The target was a bacterial SRPBCC domain-containing protein. Its site combined methionines and aromatic side chains with acidic residues, mostly on helices, alongside neighbouring strands and loops.

Target sequence: MNKLKFSITINASKARVWDTMLNDATYRIWTEAFAPGCYYVGDWSEGSKILFLASRETGDSGMVSRIKENRLHEYISIEHLGMVENGKEDTTSDAIKEWAGVLENYTFKDVNGITELFIEMDSNEEYSDMFNDMWPKALTKLKELSESN

Starting nanobody (VHH): QVQLQESGGGTVQPGGSLKLSCSAAPEISGKIKMMGWFRQAPGQEREFVAGIILLFGITYYADSVKGRFTISRDNAMNAVYLQMNSVKAEDTAVYYCAAGKRPSGYIKIDDVDYWGQGTQVTVSS

Backbone model:
Amino acid sequence: MNKLKFSITINASKARVWDTMLNDATYRIWTEAFAPGCYYVGDWSEGSKILFLASRETGDSGMVSRIKENRLHEYISIEHLGMVENGKEDTTSDAIKEWAGVLENYTFKDVNGITELFIEMDSNEEYSDMFNDMWPKALTKLKELSESN
Amino acid sequence: QVQLQESGGGTVQPGGSLKLSCSAAPEISGKIKMMGWFRQAPGQEREFVAGIILLFGITYYADSVKGRFTISRDNAMNAVYLQMNSVKAEDTAVYYCAAGKRPSGYIKIDDVDYWGQGTQVTVSS
Repeated sequence: MNKLKFSITINASKARVWDTMLNDATYRIWTEAFAPGCYYVGDWSEGSKILFLASRETGDSGMVSRIKENRLHEYISIEHLGMVENGKEDTTSDAIKEWAGVLENYTFKDVNGITELFIEMDSNEEYSDMFNDMWPKALTKLKELSESN
Repeated sequence: QVQLQESGGGTVQPGGSLKLSCSAAPEISGKIKMMGWFRQAPGQEREFVAGIILLFGITYYADSVKGRFTISRDNAMNAVYLQMNSVKAEDTAVYYCAAGKRPSGYIKIDDVDYWGQGTQVTVSS
């Protein structure tokens, strides 16, 4: 497992960036870079189970996860537990064991009223090119949304 | 020696539907991270049609097939399917299953690690 790191400076408060990132309507927008029709089911409270899903013609699928840590406007740690396909969760099969326990961490820092957002995620080397393409696009959209209105 | 096995090719009328299948042999199924379909018409280069990142289910399509073709995978992530709807004469080609060890957006032909033998799809009246 390698750690992938991404960052972006957003001219908005931490509270604004946080709300934009997590809110259902805006979450669906900035995450489009990862897959068409991304959304979540669940909540962001510490310890909560949450599903990260994408729309598919054959039924929605994605990740089953839990919020490992939530420090309001400061830090979120997401632990990915497995995959979900049409409501059926798989946290145990060999096919998904390489991703069980992967962390996706978000750090929000205030620098004179501007937010520096840092993302760290565990990943296999084989996926590095994919994520290195997707994350900057997603973060640019998050910045645009956070800085609007 | 057959590491990817295609099936489902044949003749179909314009506007019709056809479903292709491809299964990965056990010895490669743990190594591949992406599967997809390419096609080749006579006198043409092999071109990308559709791809799927097996673990995440993320799909990619050539512009020429978007909205008409759907790629999917089985739950064990050892097979992929191409549902071809609203087919056109231009879809006539040999369709090749492809698999790769390193996922990326659109699969480049040079990044394919395993090829199927091909299955003919013919769109004719």

All structures and binding effects described here were computed rather than measured. Numbering runs sequentially along each chain and follows no antibody scheme.

## Mutant 1

L55→K/F56→I/R102→S changed two binder loops. In CDR2, L55 had touched target M83 and W99, and F56 target W99, Y127, M130 and F131. In CDR3, R102 had formed salt bridges with target E125 and D129. The sequence containing these mutations was predicted to bind far more loosely. No reliable pose emerged, perhaps because hydrophobic and charged contacts were disrupted together.

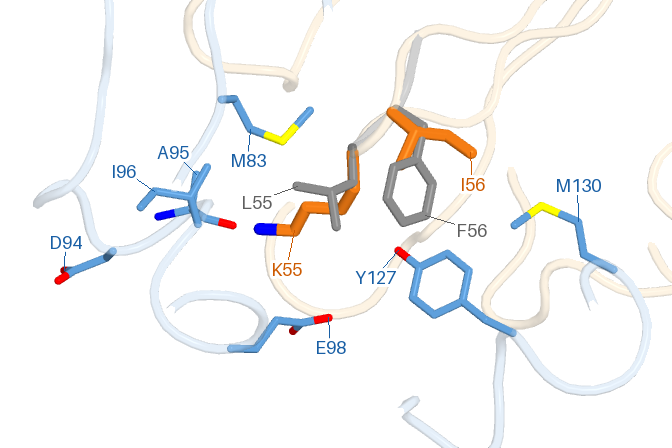
F56→I and L55→K overlaid on the earlier pose near target M83, Y127 and M130, with old side chains gray, new ones orange and target residues blue. In every panel, a dashed line is a polar contact in that particular model; the text follows the consensus of the predictions, so the two can differ.

## Mutant 2

P103→A replaced a CDR3 proline resting against target E126 and Y127. According to the prediction, this variant bound better than the starting design, and it became the running best. A103 made a backbone-to-backbone hydrogen bond with target E126 and touched Y127 and M130. Unlike proline, alanine has a backbone NH to donate, which may explain the gain.

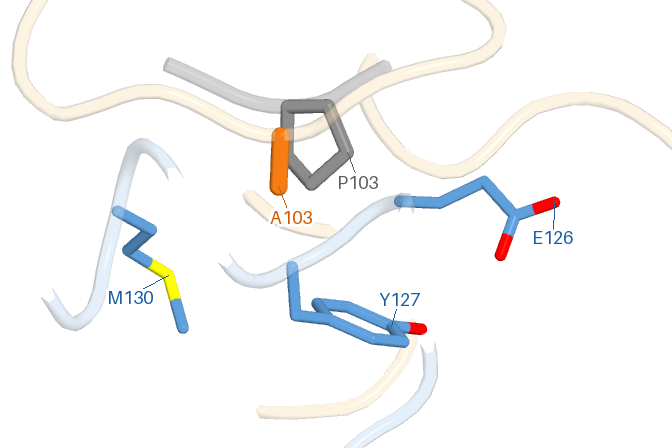
P103→A beside target E126, Y127 and M130.

## Mutant 3

L55→R/A103→L/G105→Y altered the new alanine, a CDR3 glycine without steady contacts, and L55, now nestled among target M83, I96, E98, W99 and Y127. For this variant, predicted affinity declined sharply. It could not be placed confidently; charge in a hydrophobic patch or crowding around CDR3 were plausible causes.

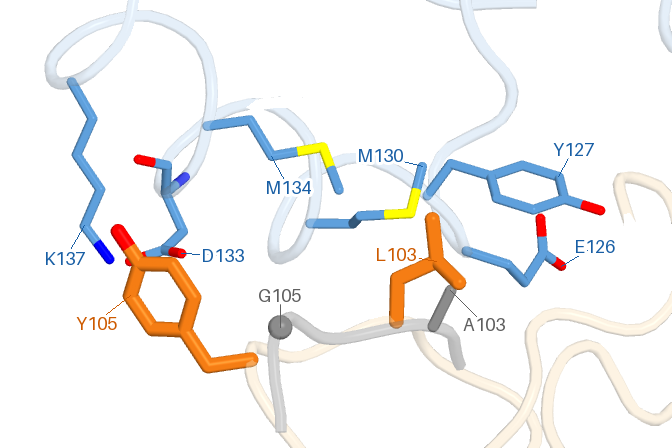
A103→L and G105→Y overlaid on the earlier pose near target Y127, M130 and D133.

## Mutant 4

In T59→I/K101→T/R102→Q, binder T59 (CDR2) had lacked steady contacts, K101 (CDR3) had grazed target E126, and R102 had paired with target E125 and D129. The mutations yielded a binder expected to grip far less firmly than the running best. I59 reached target R56, T101 still grazed E126, and Q102 merely leaned on E126. Neutral glutamine cannot form salt bridges, probably the main cost.

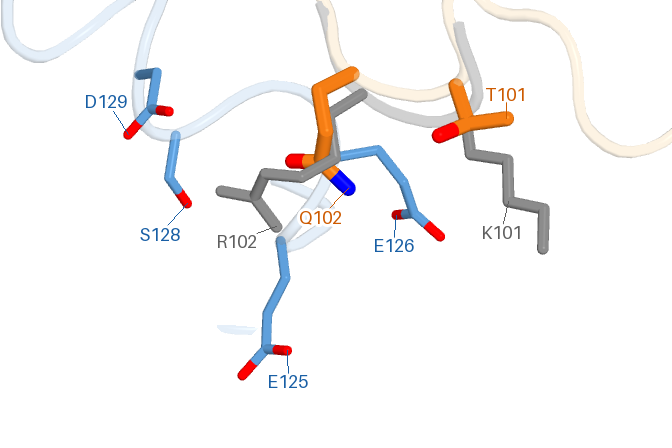
R102→Q and K101→T near target E125, E126 and D129.

## Mutant 5

F56→K replaced the CDR2 ring surrounded by target M83, W99, Y127, M130 and F131. The sequence containing it bound far more loosely in the prediction, with no dependable pose. This single mutation suggested that a flexible, charged side chain could not stand in for a ring in that hydrophobic pocket.

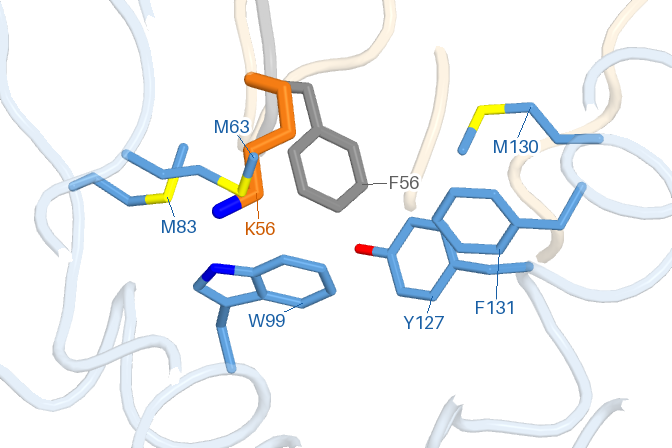
F56→K overlaid on the earlier pose among target W99, Y127 and F131.

## Mutant 6

R102→W removed the arginine that paired with target E125 and D129 and hydrogen-bonded to the E125 backbone. According to the prediction, the variant bound far worse than the running best. No convincing complex formed, suggesting that aromatic bulk was no substitute for positive charge at this acidic patch.

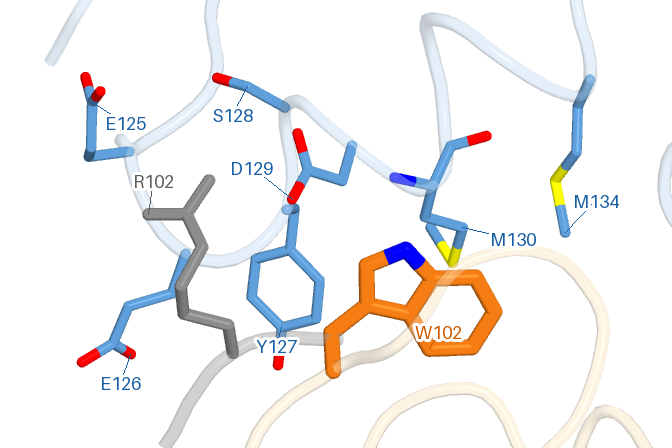
R102→W near target E125, E126 and D129.

## Mutant 7

L55→E/G57→Y/S104→V changed the leucine beside target W99, a CDR2 glycine whose backbone bonded to target R56, and a CDR3 serine that brushed target M130. For this variant, computed affinity fell steeply. Its pose was uncertain, but glutamate would plausibly suffer among hydrophobic residues and near target E98.

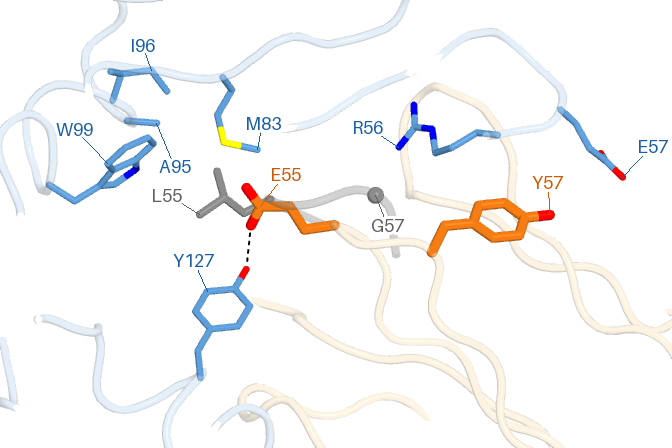
L55→E and G57→Y near target R56, M83 and W99.

## Mutant 8

L55→R/T59→V/Y60→H stayed within CDR2, where L55 had occupied its hydrophobic patch, T59 had no lasting partner and Y60 had skimmed target M134. The resulting binder was predicted to grip less firmly than the running best. R55 kept target W99 and Y127 but lost M83, I96 and E98, while V59 and H60 made no steady contact. Poorer packing at position 55 likely contributed.

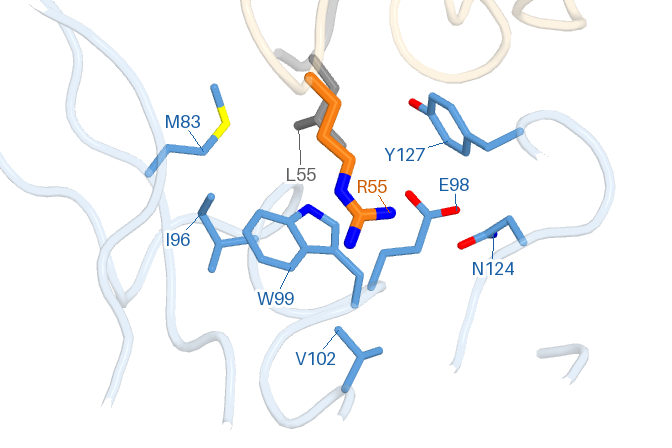
L55→R among target M83, I96, W99 and Y127.

## Mutant 9

L55→E/R102→K/G105→F replaced the leucine against target M83 and W99, the arginine bridging target E125 and D129, and the unengaged CDR3 glycine. This sequence was predicted to bind much more loosely. Without a trustworthy pose, contacts could not explain the loss, although burying glutamate was again a suspect.

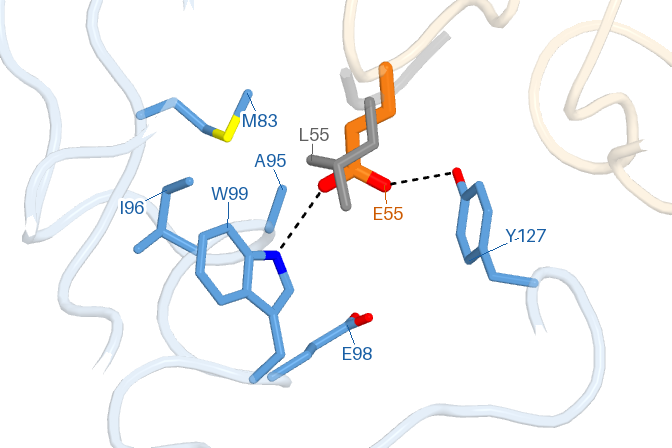
L55→E near target M83, E98 and W99.

## Mutant 10

L55→A/R102→H/G105→A revisited the same packed leucine, salt-bridged arginine and free glycine. According to the prediction, the variant bound worse than the running best. A55 touched only target Y127, H102 only target E126, and A105 nothing steadily. The shorter side chains at 55 and 102 probably sacrificed both packing and charge pairing.

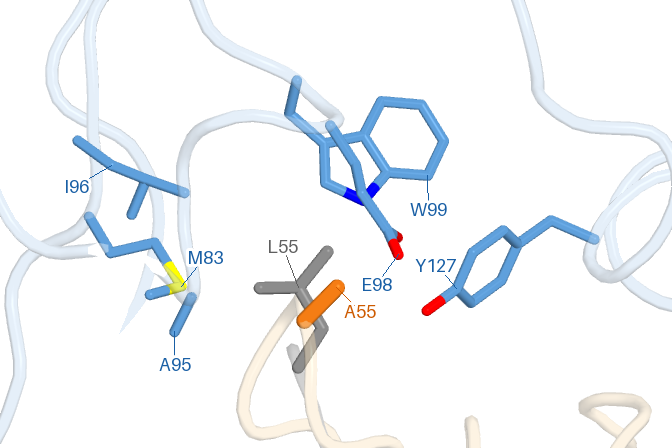
L55→A near target M83, W99 and Y127.

## Mutant 11

In I53→K/F56→T/G105→T, binder I53 (CDR2) had rested on target M130, F56 had filled the aromatic pocket, and G105 had lacked a partner. For this variant, modelled affinity declined greatly, and no pose was reliable. Polar replacements at 53 and 56 presumably suited the hydrophobic surface poorly.

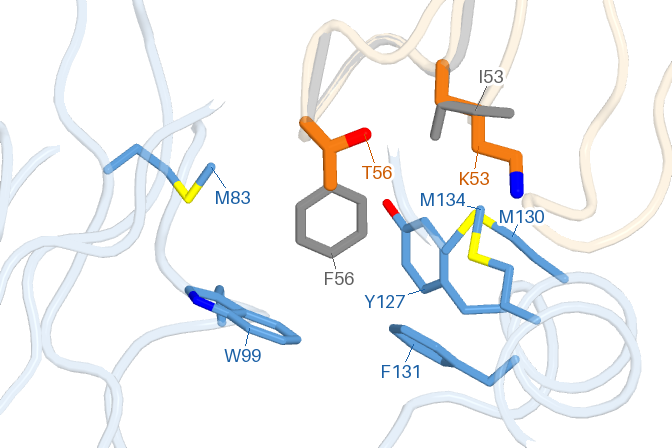
F56→T and I53→K overlaid on the earlier pose near target W99, M130 and F131.

## Mutant 12

K31→R/G57→D/R102→K changed a CDR1 lysine without steady contacts, the glycine bonded to target R56, and the arginine paired with target E125 and D129. It yielded a binder expected to grip less firmly than the running best. R31 stayed unengaged, while D57 gained a salt bridge with target R56 but approached the like-charged E85. K102 only touched target E126, and binder K33 lost its salt bridge with target E98. Positive charge alone apparently did not reproduce arginine's interactions at 102.

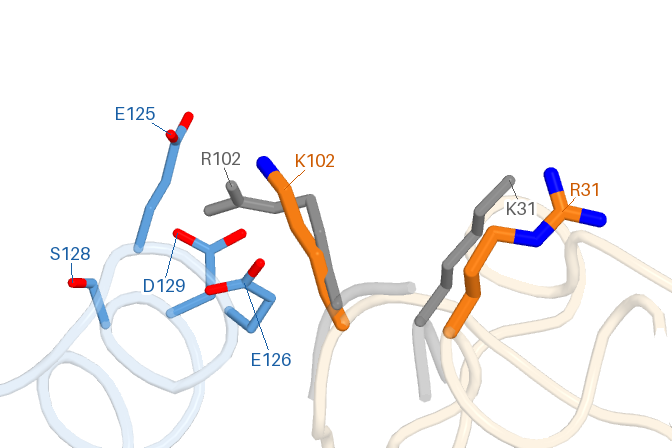
R102→K and K31→R, with target E125, E126 and D129.

## Mutant 13

I53→V/G57→D/R102→Y altered binder residues contacting target M130, R56 and the E125 and D129 pair, respectively. The sequence containing them was predicted to bind more loosely. V53 touched target Y127 and M130, D57 paired with target R56, and Y102 lay against target E125 and E126. Losing the salt bridges of binder R102 and K33 probably outweighed the gains.

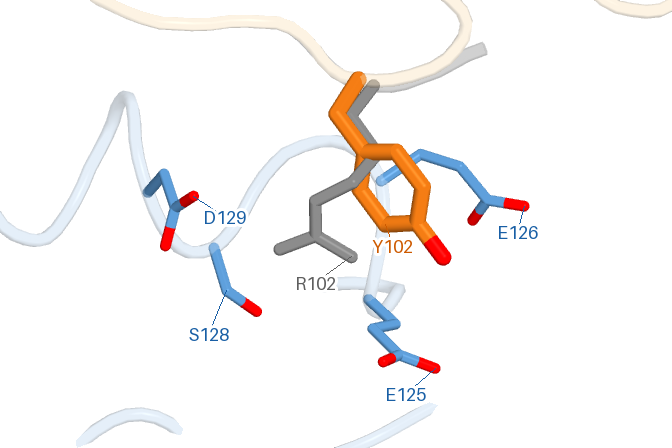
R102→Y beside target E125, E126 and D129.

## Mutant 14

In I28→L/I53→V/G57→V, binder I28 (CDR1) had no steady partner, I53 had touched target M130, and G57 had bonded to target R56. According to the prediction, the variant bound better than the running best, and all three mutations were carried forward with P103→A.

V57 kept the backbone bond and added packing against target R56, while contacts at 28 and 53 were unchanged. Binder I58 also reached target M130 and M134, and binder M77 reached target A95. Broader nonpolar contact may have helped, though no single mutation could be credited.

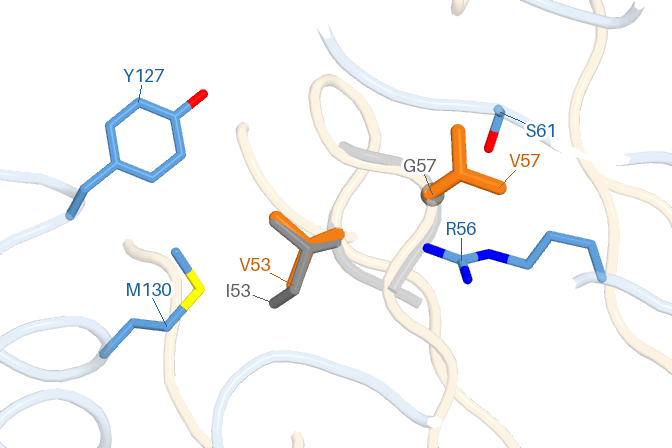
I53→V and G57→V near target R56, Y127 and M130.

## Mutant 15

L55→V/V57→G/R102→K changed the leucine against target M83, I96, E98 and W99, the valine against target R56, and the salt-bridging arginine. For this variant, predicted affinity declined. V55 touched only target Y127, G57 retained just its backbone bond, and K102 met target E126 without salt bridges. Any of these losses could have contributed.

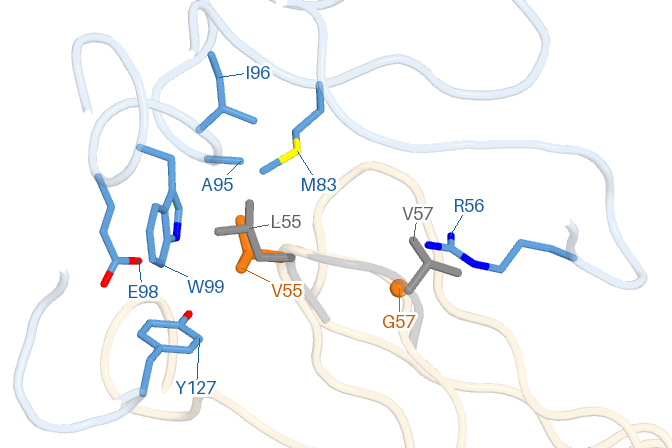
L55→V and V57→G near target R56, W99 and Y127.

## Mutant 16

K33→R replaced the CDR1 lysine that paired with target E98 and touched E126 and Y127. It yielded a binder predicted to grip about as firmly as the running best, and was not kept. Arginine made the same contacts, suggesting that either positive side chain served.

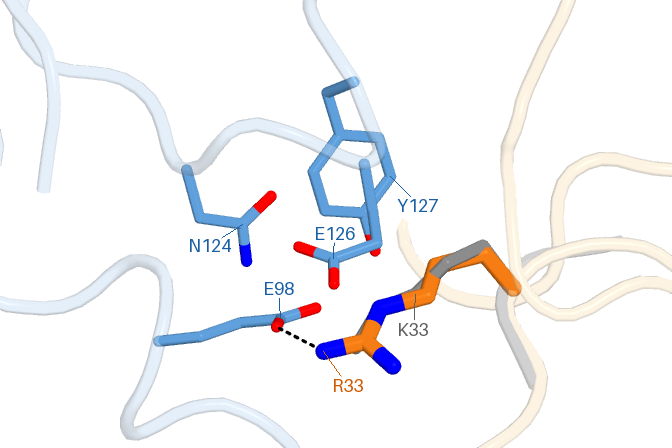
K33→R beside target E98, E126 and Y127.

## Mutant 17

K33→R/G105→T/K108→D changed that same lysine, partner of target E98, and two CDR3 residues without steady contacts. This sequence was predicted to bind more tightly and became the running best. T105 hydrogen-bonded to target D133 and packed against M130, D133 and M134. R33 preserved its predecessor's contacts, D108 stayed unengaged, and binder I58 lost target M130. Threonine's hydroxyl and methyl groups plausibly suited this mixed surface, but G105→T was never tested alone.

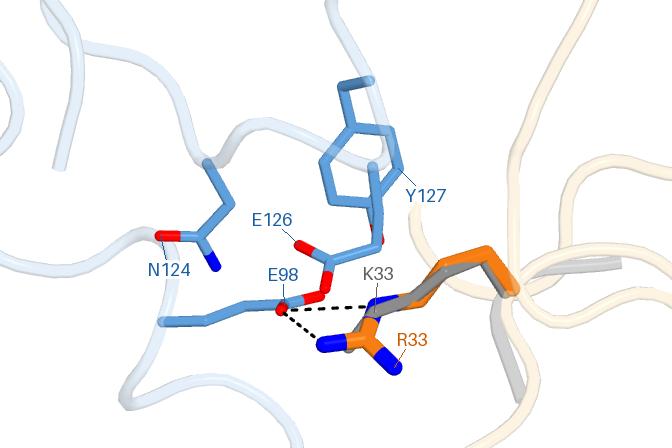
K33→R near target E98, N124 and Y127.

## The resulting design

Mutant 17 was the overall best, carrying I28→L/K33→R/I53→V/G57→V/P103→A/G105→T/K108→D. It was predicted to bind far better than the start, with a confidently modelled interface.

Final sequence: QVQLQESGGGTVQPGGSLKLSCSAAPELSGKIRMMGWFRQAPGQEREFVAGIVLLFVITYYADSVKGRFTISRDNAMNAVYLQMNSVKAEDTAVYYCAAGKRASTYIDIDDVDYWGQGTQVTVSS

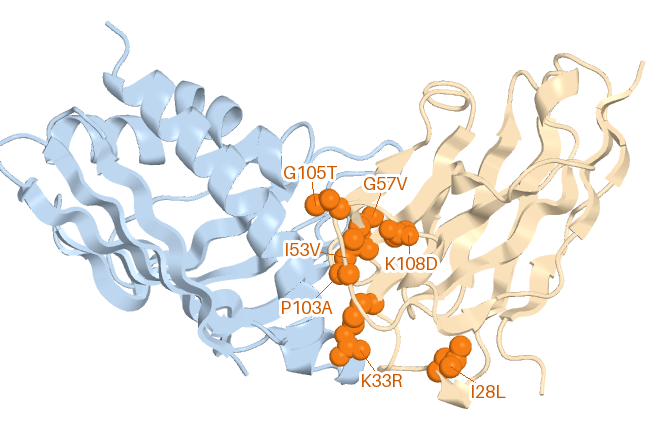
The final complex, with the target pale blue, the binder pale orange and side chains differing from the start as orange spheres.

The predictions favored a hydrophobic CDR2, with binder L55 against target M83, I96 and W99, and F56 among target M83, W99, Y127, M130 and F131. Valines at 53 and 57 fitted alongside. Around this core, they favored arginine at binder 102 for target E125 and D129, and accepted lysine or arginine at 33 for target E98. Framework T70 and R73, never mutated, contacted target E57 and E85. In CDR3, alanine at 103 allowed a backbone hydrogen bond, and threonine at 105 probably helped by reaching target D133.

The predictions argued against charged or smaller side chains at binder 55, losing the ring at 56, and replacing R102, even with lysine. Of those replacements, only F56→K and R102→W were tested alone, so the other cautions rest on combined mutations.